Nanobody substitutions against Vibrio TonB

The target is the energy transducer TonB from Vibrio: SQGGGAQLAGSGGPTPLATFQPQMPRKAAKAGIEKGVVLLEFTVNARGAVGDIKVLKEQPRRLGLGRAARKTVSKWIFKPKLVDGKPVSSRLSQEIEFSTN

The starting nanobody, numbered sequentially along its chain: QVQLQESGGGLVQAGGSLRLSCAASGRTSSINGIGWFRQAPGKEREFVTAINRPGNLRNYADSVKGRFTISRDNAKNTAYLQMNSLKPEDTAVYYCAGSHRPASGDASTYAYWGQGTQVTVSS

Nothing here was measured: every structure and outcome is a computed prediction.

1. If the p.Asp106Val variant were built, would it outbind the starting design? Probably not; it is predicted to fall short. Asp106, in the binder's CDR3, rests against target Gly12, whereas the valine variant has no reliable pose. This spot may prefer a polar side chain. The starting design remains the current lead.

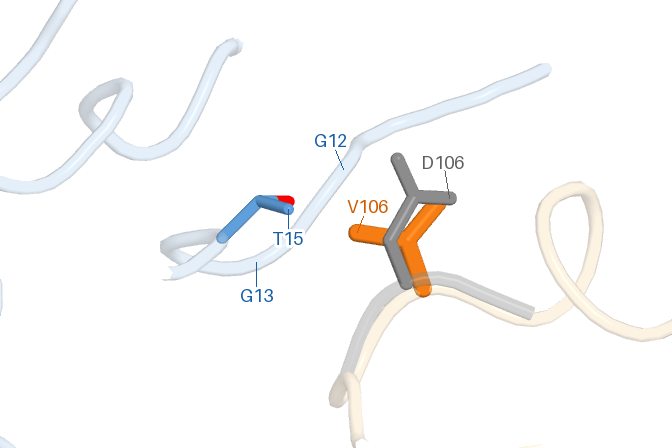
p.Asp106Val overlaid on the earlier pose near target Gly12, Gly13 and Thr15, with the old side chain gray, the new one orange and the target blue. Only one of the repeated predictions is pictured each time, with dashes for its possible hydrogen bonds; the text goes by what most predictions agree on, which may be fewer bonds.

2. Suppose the current lead acquires p.Arg58Tyr + p.Ser104Phe: which way would binding move? Downward, the model predicts. In CDR2, Arg58 forms backbone hydrogen bonds with target Gln94 and Glu95 and a salt bridge with Glu95, while CDR3's Ser104 only grazes target Pro14 to Pro16. The variant cannot be placed reliably, and either lost charge or added bulk could be responsible.

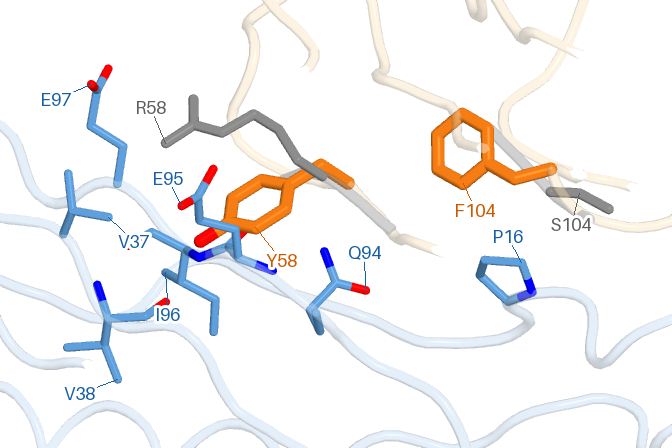
p.Arg58Tyr + p.Ser104Phe overlaid on the earlier pose, with target Pro16 and Gln94 to Glu97.

3. Is p.Ser104Gly + p.Gly105Gln a help, a hindrance or neither for binding? A large predicted help. Binder position 104 still just brushes the target, but Gln105 turns a glancing contact into packing against target Gly13 and Pro14, with a backbone hydrogen bond to Pro14. Binder Pro102 also settles against target Pro16. Glycine may let the loop bend while glutamine adds surface, though their shares cannot be separated. This becomes the current lead.

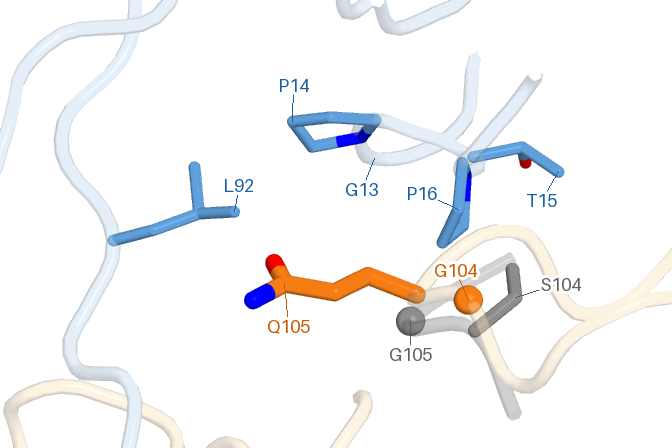
p.Ser104Gly + p.Gly105Gln beside target Gly13 to Pro16 and Leu92.

4. Should p.Ala103Phe + p.Ala111Tyr bind worse than the current lead? No, it is expected to bind better. Ala103 in CDR3 scarcely reaches target Pro16, whereas the phenylalanine lies against target Pro16, Trp76 and Gln94, plausibly covering a largely nonpolar patch. Binder position 111 has no lasting contact either way, though an indirect contribution is possible. Elsewhere, binder Lys65 gains a hydrogen bond to target Ser93, and binder Asn56 stops packing against target Gln21. Both substitutions are carried forward.

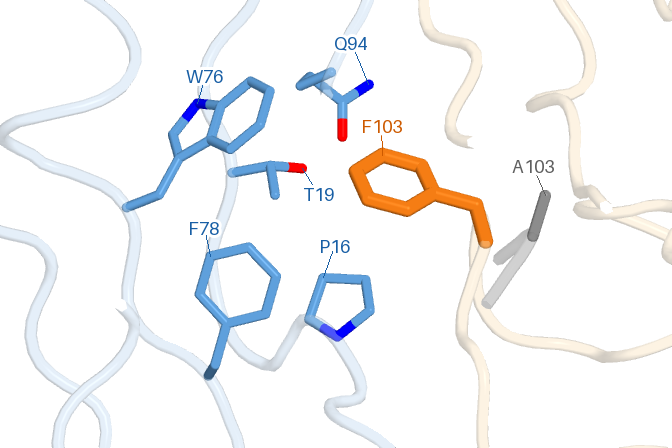
p.Ala103Phe among target Pro16, Thr19, Trp76, Phe78 and Gln94.

5. Does binding survive p.Arg53Lys intact? Yes, it is predicted to stay about level. Neither side chain at this CDR2 position holds a steady contact with the target, and the charge is conserved. The current lead keeps Arg53.

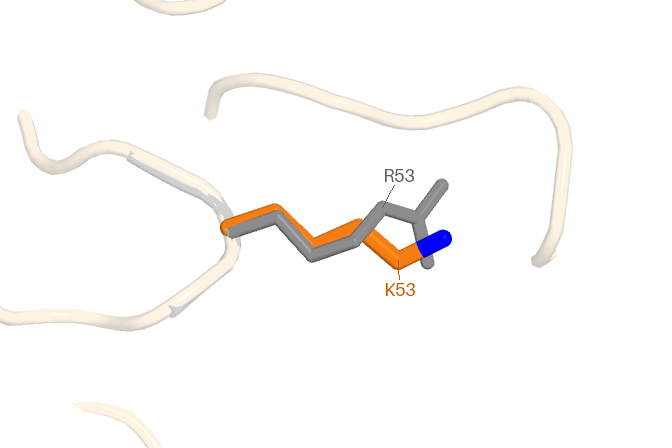
p.Arg53Lys, with no target residue near enough to draw.

6. Would p.Arg58Phe + p.Arg101Lys beat the current lead? Probably not; it is predicted to fall far short. The lead's Arg58 now forms salt bridges with both target Glu95 and Glu97, and its CDR3 Arg101 leans on target Thr15. No dependable pose emerges for the variant. An uncharged ring cannot pair with glutamates, though Lys101 may share the blame.

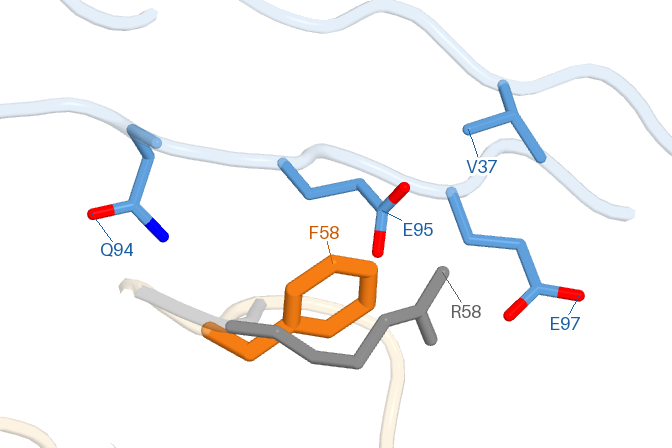
p.Arg58Phe overlaid on the earlier pose, with target Gln94, Glu95 and Glu97.

7. If the current lead takes on p.Leu57Asn + p.Arg58Leu, where does binding go? Steeply downward in the prediction. Leu57 in CDR2 sits against target Trp76 and Ile96, and the variant has no settled pose. Both substitutions look mismatched, putting a polar group by a nonpolar patch and a nonpolar one by the target's glutamates.

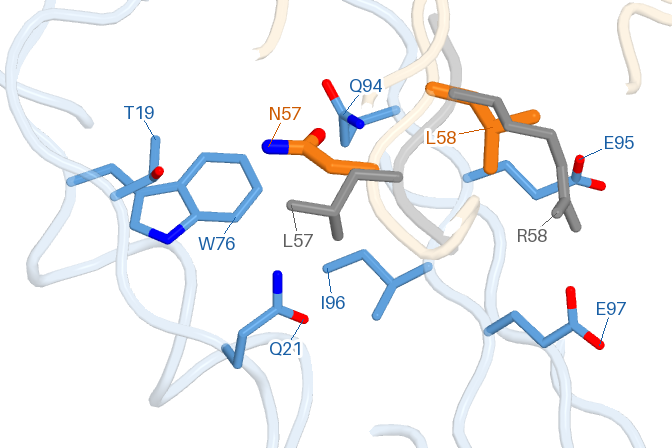
p.Leu57Asn + p.Arg58Leu overlaid on the earlier pose, with target Trp76 and Gln94 to Glu97.

8. What is the verdict on p.Arg58Lys + p.Phe103Leu: help, hindrance or neither? A major predicted hindrance. Lysine keeps the charge facing the target's glutamates, and leucine keeps a nonpolar group by target Pro16 and Trp76, yet the pose becomes uncertain. Shape may matter at one or both positions.

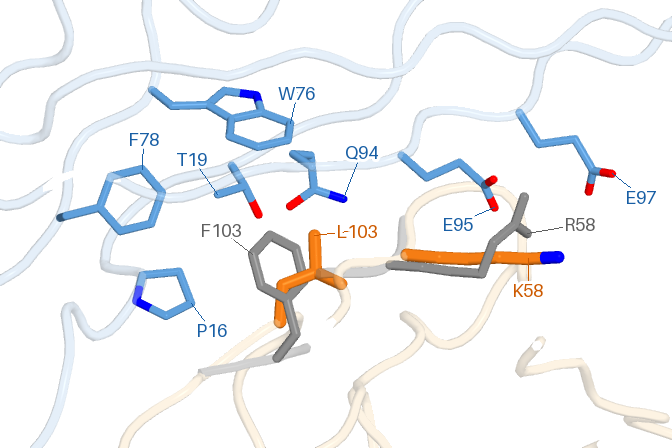
p.Arg58Lys + p.Phe103Leu with target Pro16, Trp76, Glu95 and Glu97.

9. Should p.Asn56Val + p.Arg101Glu bind worse than the current lead? Yes, far worse by prediction. Asn56 in CDR2 hydrogen-bonds to target Gln21 and pairs backbones with target Glu97. Valine has no polar side chain to offer, and glutamate reverses the charge beside target Thr15. Either could explain why no reliable pose is found.

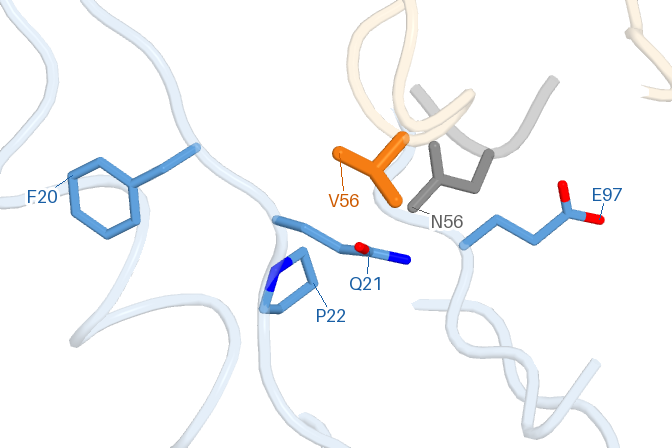
p.Asn56Val beside target Phe20, Gln21, Pro22 and Glu97.

10. Does binding come through p.Phe103Arg intact? No, modelled binding weakens sharply. The lead's ring lies against target Pro16, Trp76 and Gln94, while the arginine variant finds no clear placement. A flexible, charged side chain probably suits this largely nonpolar patch poorly.

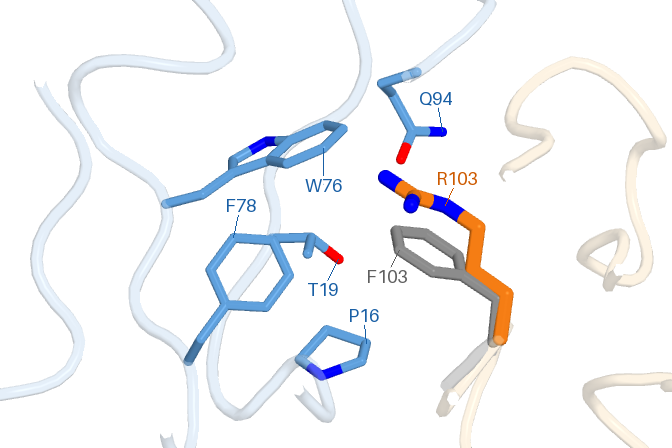
p.Phe103Arg overlaid on the earlier pose, with target Pro16, Trp76, Phe78 and Gln94.

11. Assuming p.Phe103Leu + p.Asp106Ile were made, would it outdo the current lead? Probably not; a large drop is predicted. Besides touching target Gly12, this lead's Asp106 forms a salt bridge with target Lys79, which isoleucine cannot do. The ring at binder position 103 goes too, so the uncertain pose cannot be pinned on either substitution.

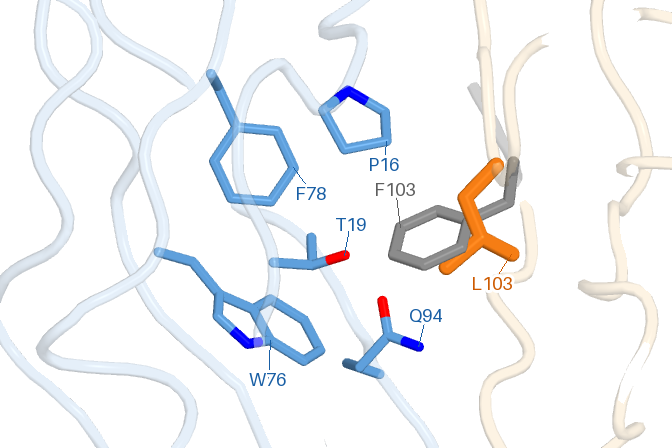
p.Phe103Leu overlaid on the earlier pose, with target Pro16, Trp76, Phe78 and Gln94.

12. Which way would binding move with p.Arg58Thr? Far downward, the model suggests, and the pose is unresolved. Threonine is short and neutral, so it cannot replace the salt bridges to target Glu95 and Glu97. Because it is the only substitution, the loss traces to binder position 58.

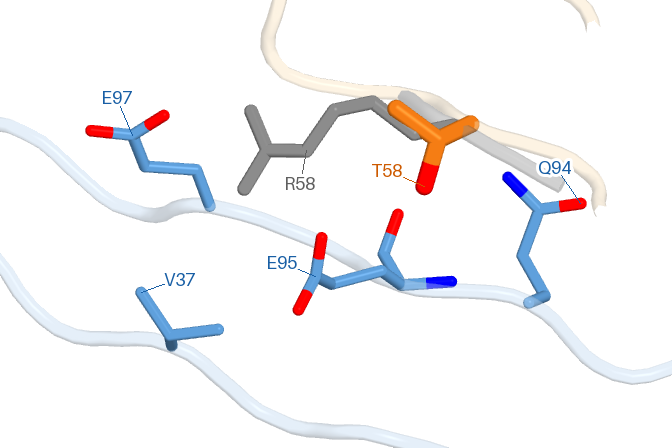
p.Arg58Thr overlaid on the earlier pose, with target Gln94, Glu95 and Glu97.

13. Does p.Gly55Leu + p.Leu57Phe help binding, hinder it or do neither? It is predicted to hinder it greatly. The lead's Gly55 only skims target Glu97, and its Leu57 already fits against target Trp76 and Ile96. The variant lacks a trustworthy pose, perhaps because added bulk crowds CDR2 or the loop needs glycine's flexibility.

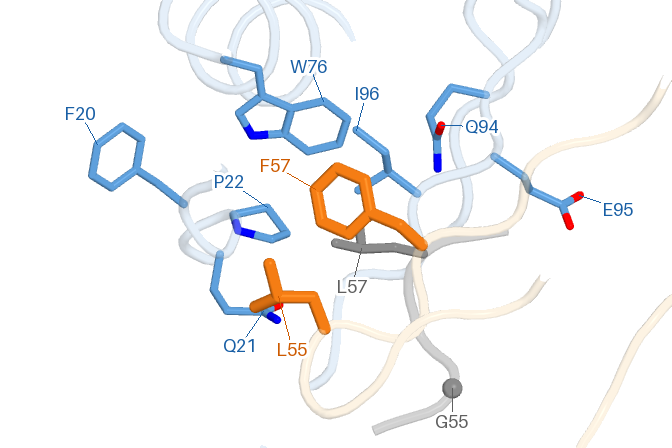
p.Gly55Leu + p.Leu57Phe overlaid on the earlier pose, with target Gln21, Trp76 and Ile96.

14. Is p.Arg58Lys alone expected to bind worse than the current lead? Yes, much worse. No firm pose appears even though the positive charge remains. Arginine's broad, flat guanidinium group may span target Glu95 and Glu97 in a way that lysine's single amino group cannot.

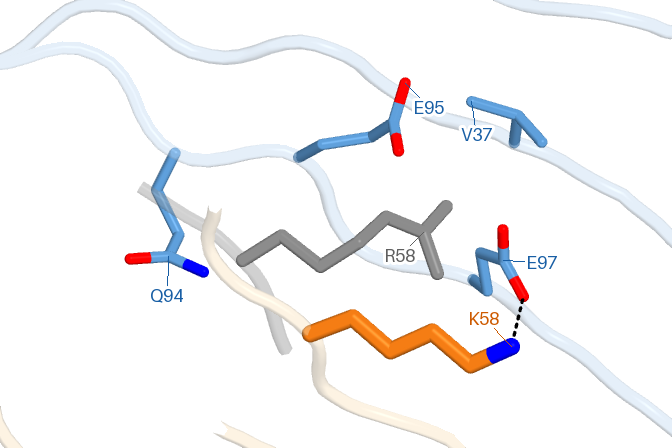
p.Arg58Lys beside target Val37, Gln94, Glu95 and Glu97.

15. Does binding withstand p.Arg58Lys + p.Gln105Thr? No, it is predicted to weaken greatly, with no reliable pose. The shorter threonine might forfeit the packing of binder Gln105 against target Gly13 and Pro14. However, p.Arg58Lys causes a large loss by itself, so little can be learned about threonine.

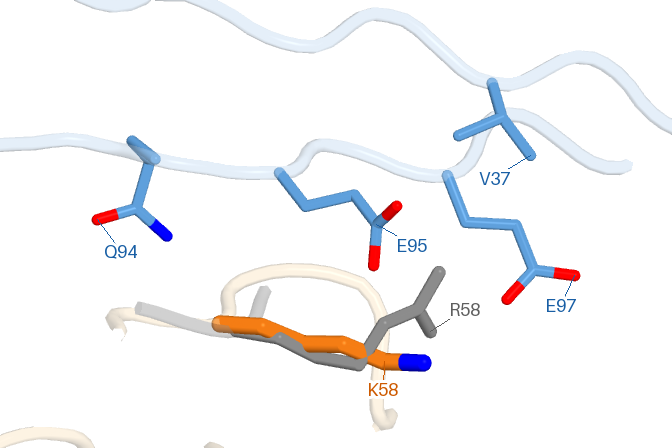
p.Arg58Lys overlaid on the earlier pose, with target Gln94, Glu95 and Glu97.

16. Would a p.Gln105Trp variant beat the current lead? Yes, it is predicted to bind better. Tryptophan gives up the backbone hydrogen bond to target Pro14 but still lies against Gly13 and Pro14, and now reaches target Phe78 and Leu92. Its large ring probably buries more nonpolar surface. Binder Arg101 and Asp106 gain hydrogen bonds to the backbone of target Pro16 and Gly12 respectively, as does binder Thr109 to target Thr15. Binder Asn59 stops packing against target Gln94, and binder Lys65 loses its salt bridge to target Glu41. This becomes the current lead.

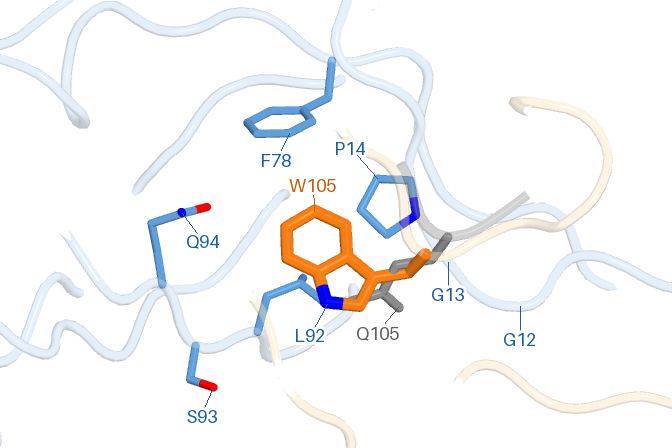
p.Gln105Trp among target Gly13, Pro14, Phe78 and Leu92.

17. Suppose the current lead acquires p.Arg58Lys + p.Phe103Gln: which way does binding move? Sharply downward in the model, and the pose shifts. Lys58 keeps the backbone hydrogen bonds and the salt bridge to target Glu95 but loses the one to Glu97. Where Phe103 covers target Pro16, Thr19, Trp76 and Phe78, glutamine merely grazes Pro16 and Gln94. Binder Arg101 also lets go of target Thr15 and Pro16. Both substitutions plausibly contribute.

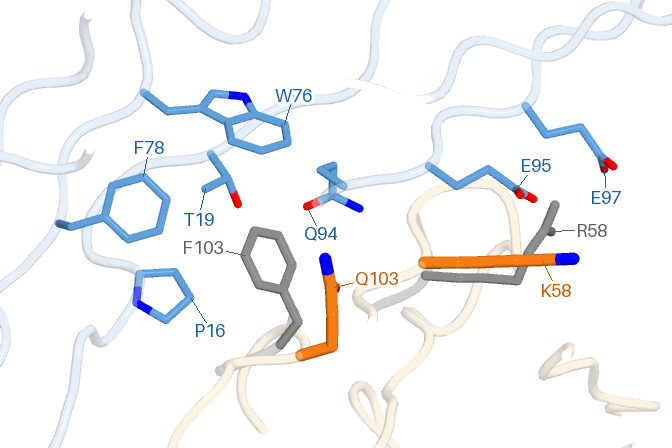
p.Arg58Lys + p.Phe103Gln with target Pro16, Trp76, Phe78, Glu95 and Glu97.

18. Is p.Gly104Ser + p.Asp106Tyr a help, a hindrance or neither? A large predicted hindrance. Binder position 104 remains marginal to the interface. Asp106 nestles against target Ser11 and Gly12 and hydrogen-bonds to the Gly12 backbone, whereas tyrosine makes only faint contacts. The binder shifts, its Phe103 leaving target Phe78 and its Thr109 losing the bond to target Thr15. Extra bulk or a stiffer loop could be responsible.

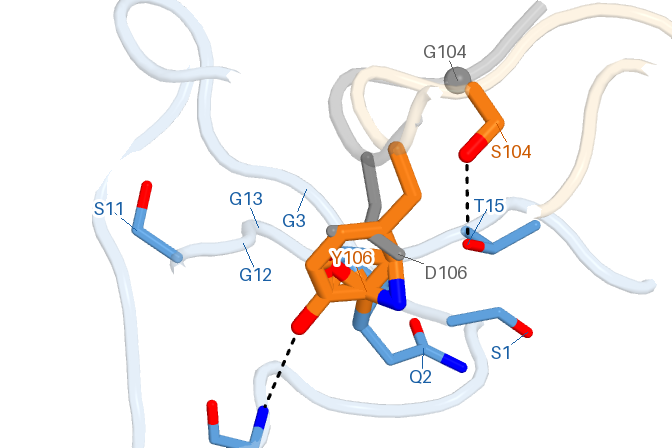
p.Gly104Ser + p.Asp106Tyr near target Ser11, Gly12, Gly13 and Thr15.

19. Should p.Thr109Tyr bind worse than the current lead? Yes, it is expected to bind far worse. Tyrosine at this CDR3 position trades a hydrogen bond to target Thr15 for packing against Thr15 and Pro16. The pose moves, binder Arg101 loses its hold on those same residues, and binder Asp62 approaches the like-charged target Glu41. The ring appears to displace contacts worth more than those it adds.

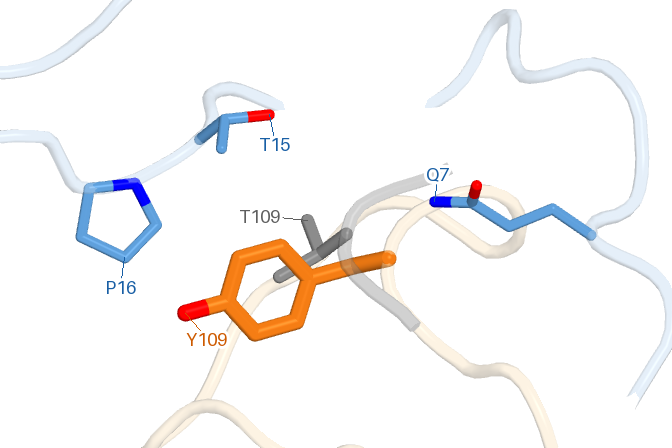
p.Thr109Tyr beside target Gln7, Thr15 and Pro16.

The best design overall is variant 16, which carries p.Ala103Phe + p.Ser104Gly + p.Gly105Trp + p.Ala111Tyr. Its interface is modelled with confidence, and it is predicted to bind far better than the starting design.

Its sequence: QVQLQESGGGLVQAGGSLRLSCAASGRTSSINGIGWFRQAPGKEREFVTAINRPGNLRNYADSVKGRFTISRDNAKNTAYLQMNSLKPEDTAVYYCAGSHRPFGWDASTYYYWGQGTQVTVSS

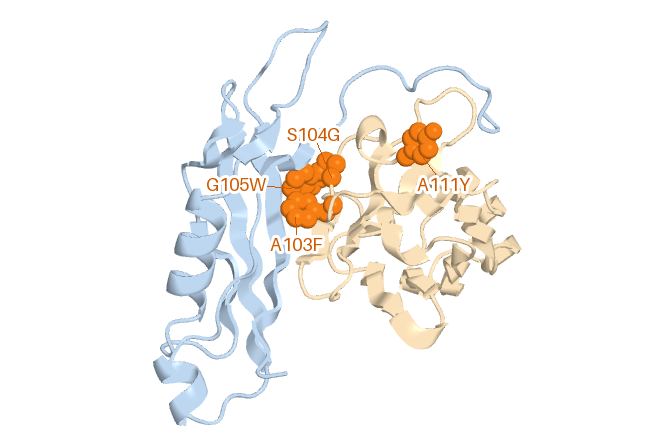
The final complex, with the target pale blue, the binder pale orange and side chains that differ from the start as orange spheres.

The predictions favor a binder that pairs its CDR2 backbone with the target stretch from Gln94 to Glu97 and keeps Arg58 facing target Glu95 and Glu97. Every variant replacing that arginine fares worse, even with lysine. Alongside it, binder Asn56 offers a polar group to target Gln21 and binder Leu57 a nonpolar one to target Trp76 and Ile96, though neither was changed alone.

In CDR3, the predictions favor aromatic rings on the target's nonpolar surface: binder Phe103 against Pro16, Trp76 and Phe78, and binder Trp105 against Pro14, Phe78 and Leu92, with a glycine between them in the best design. Around these, they favor compact polar residues, binder Asp106 by target Gly12 and binder Thr109 by target Thr15, and room for binder Arg101 to reach the target's Pro16 backbone. They argue against charged or polar side chains at binder position 103, nonpolar or bulky ones at 106, and a large ring at 109.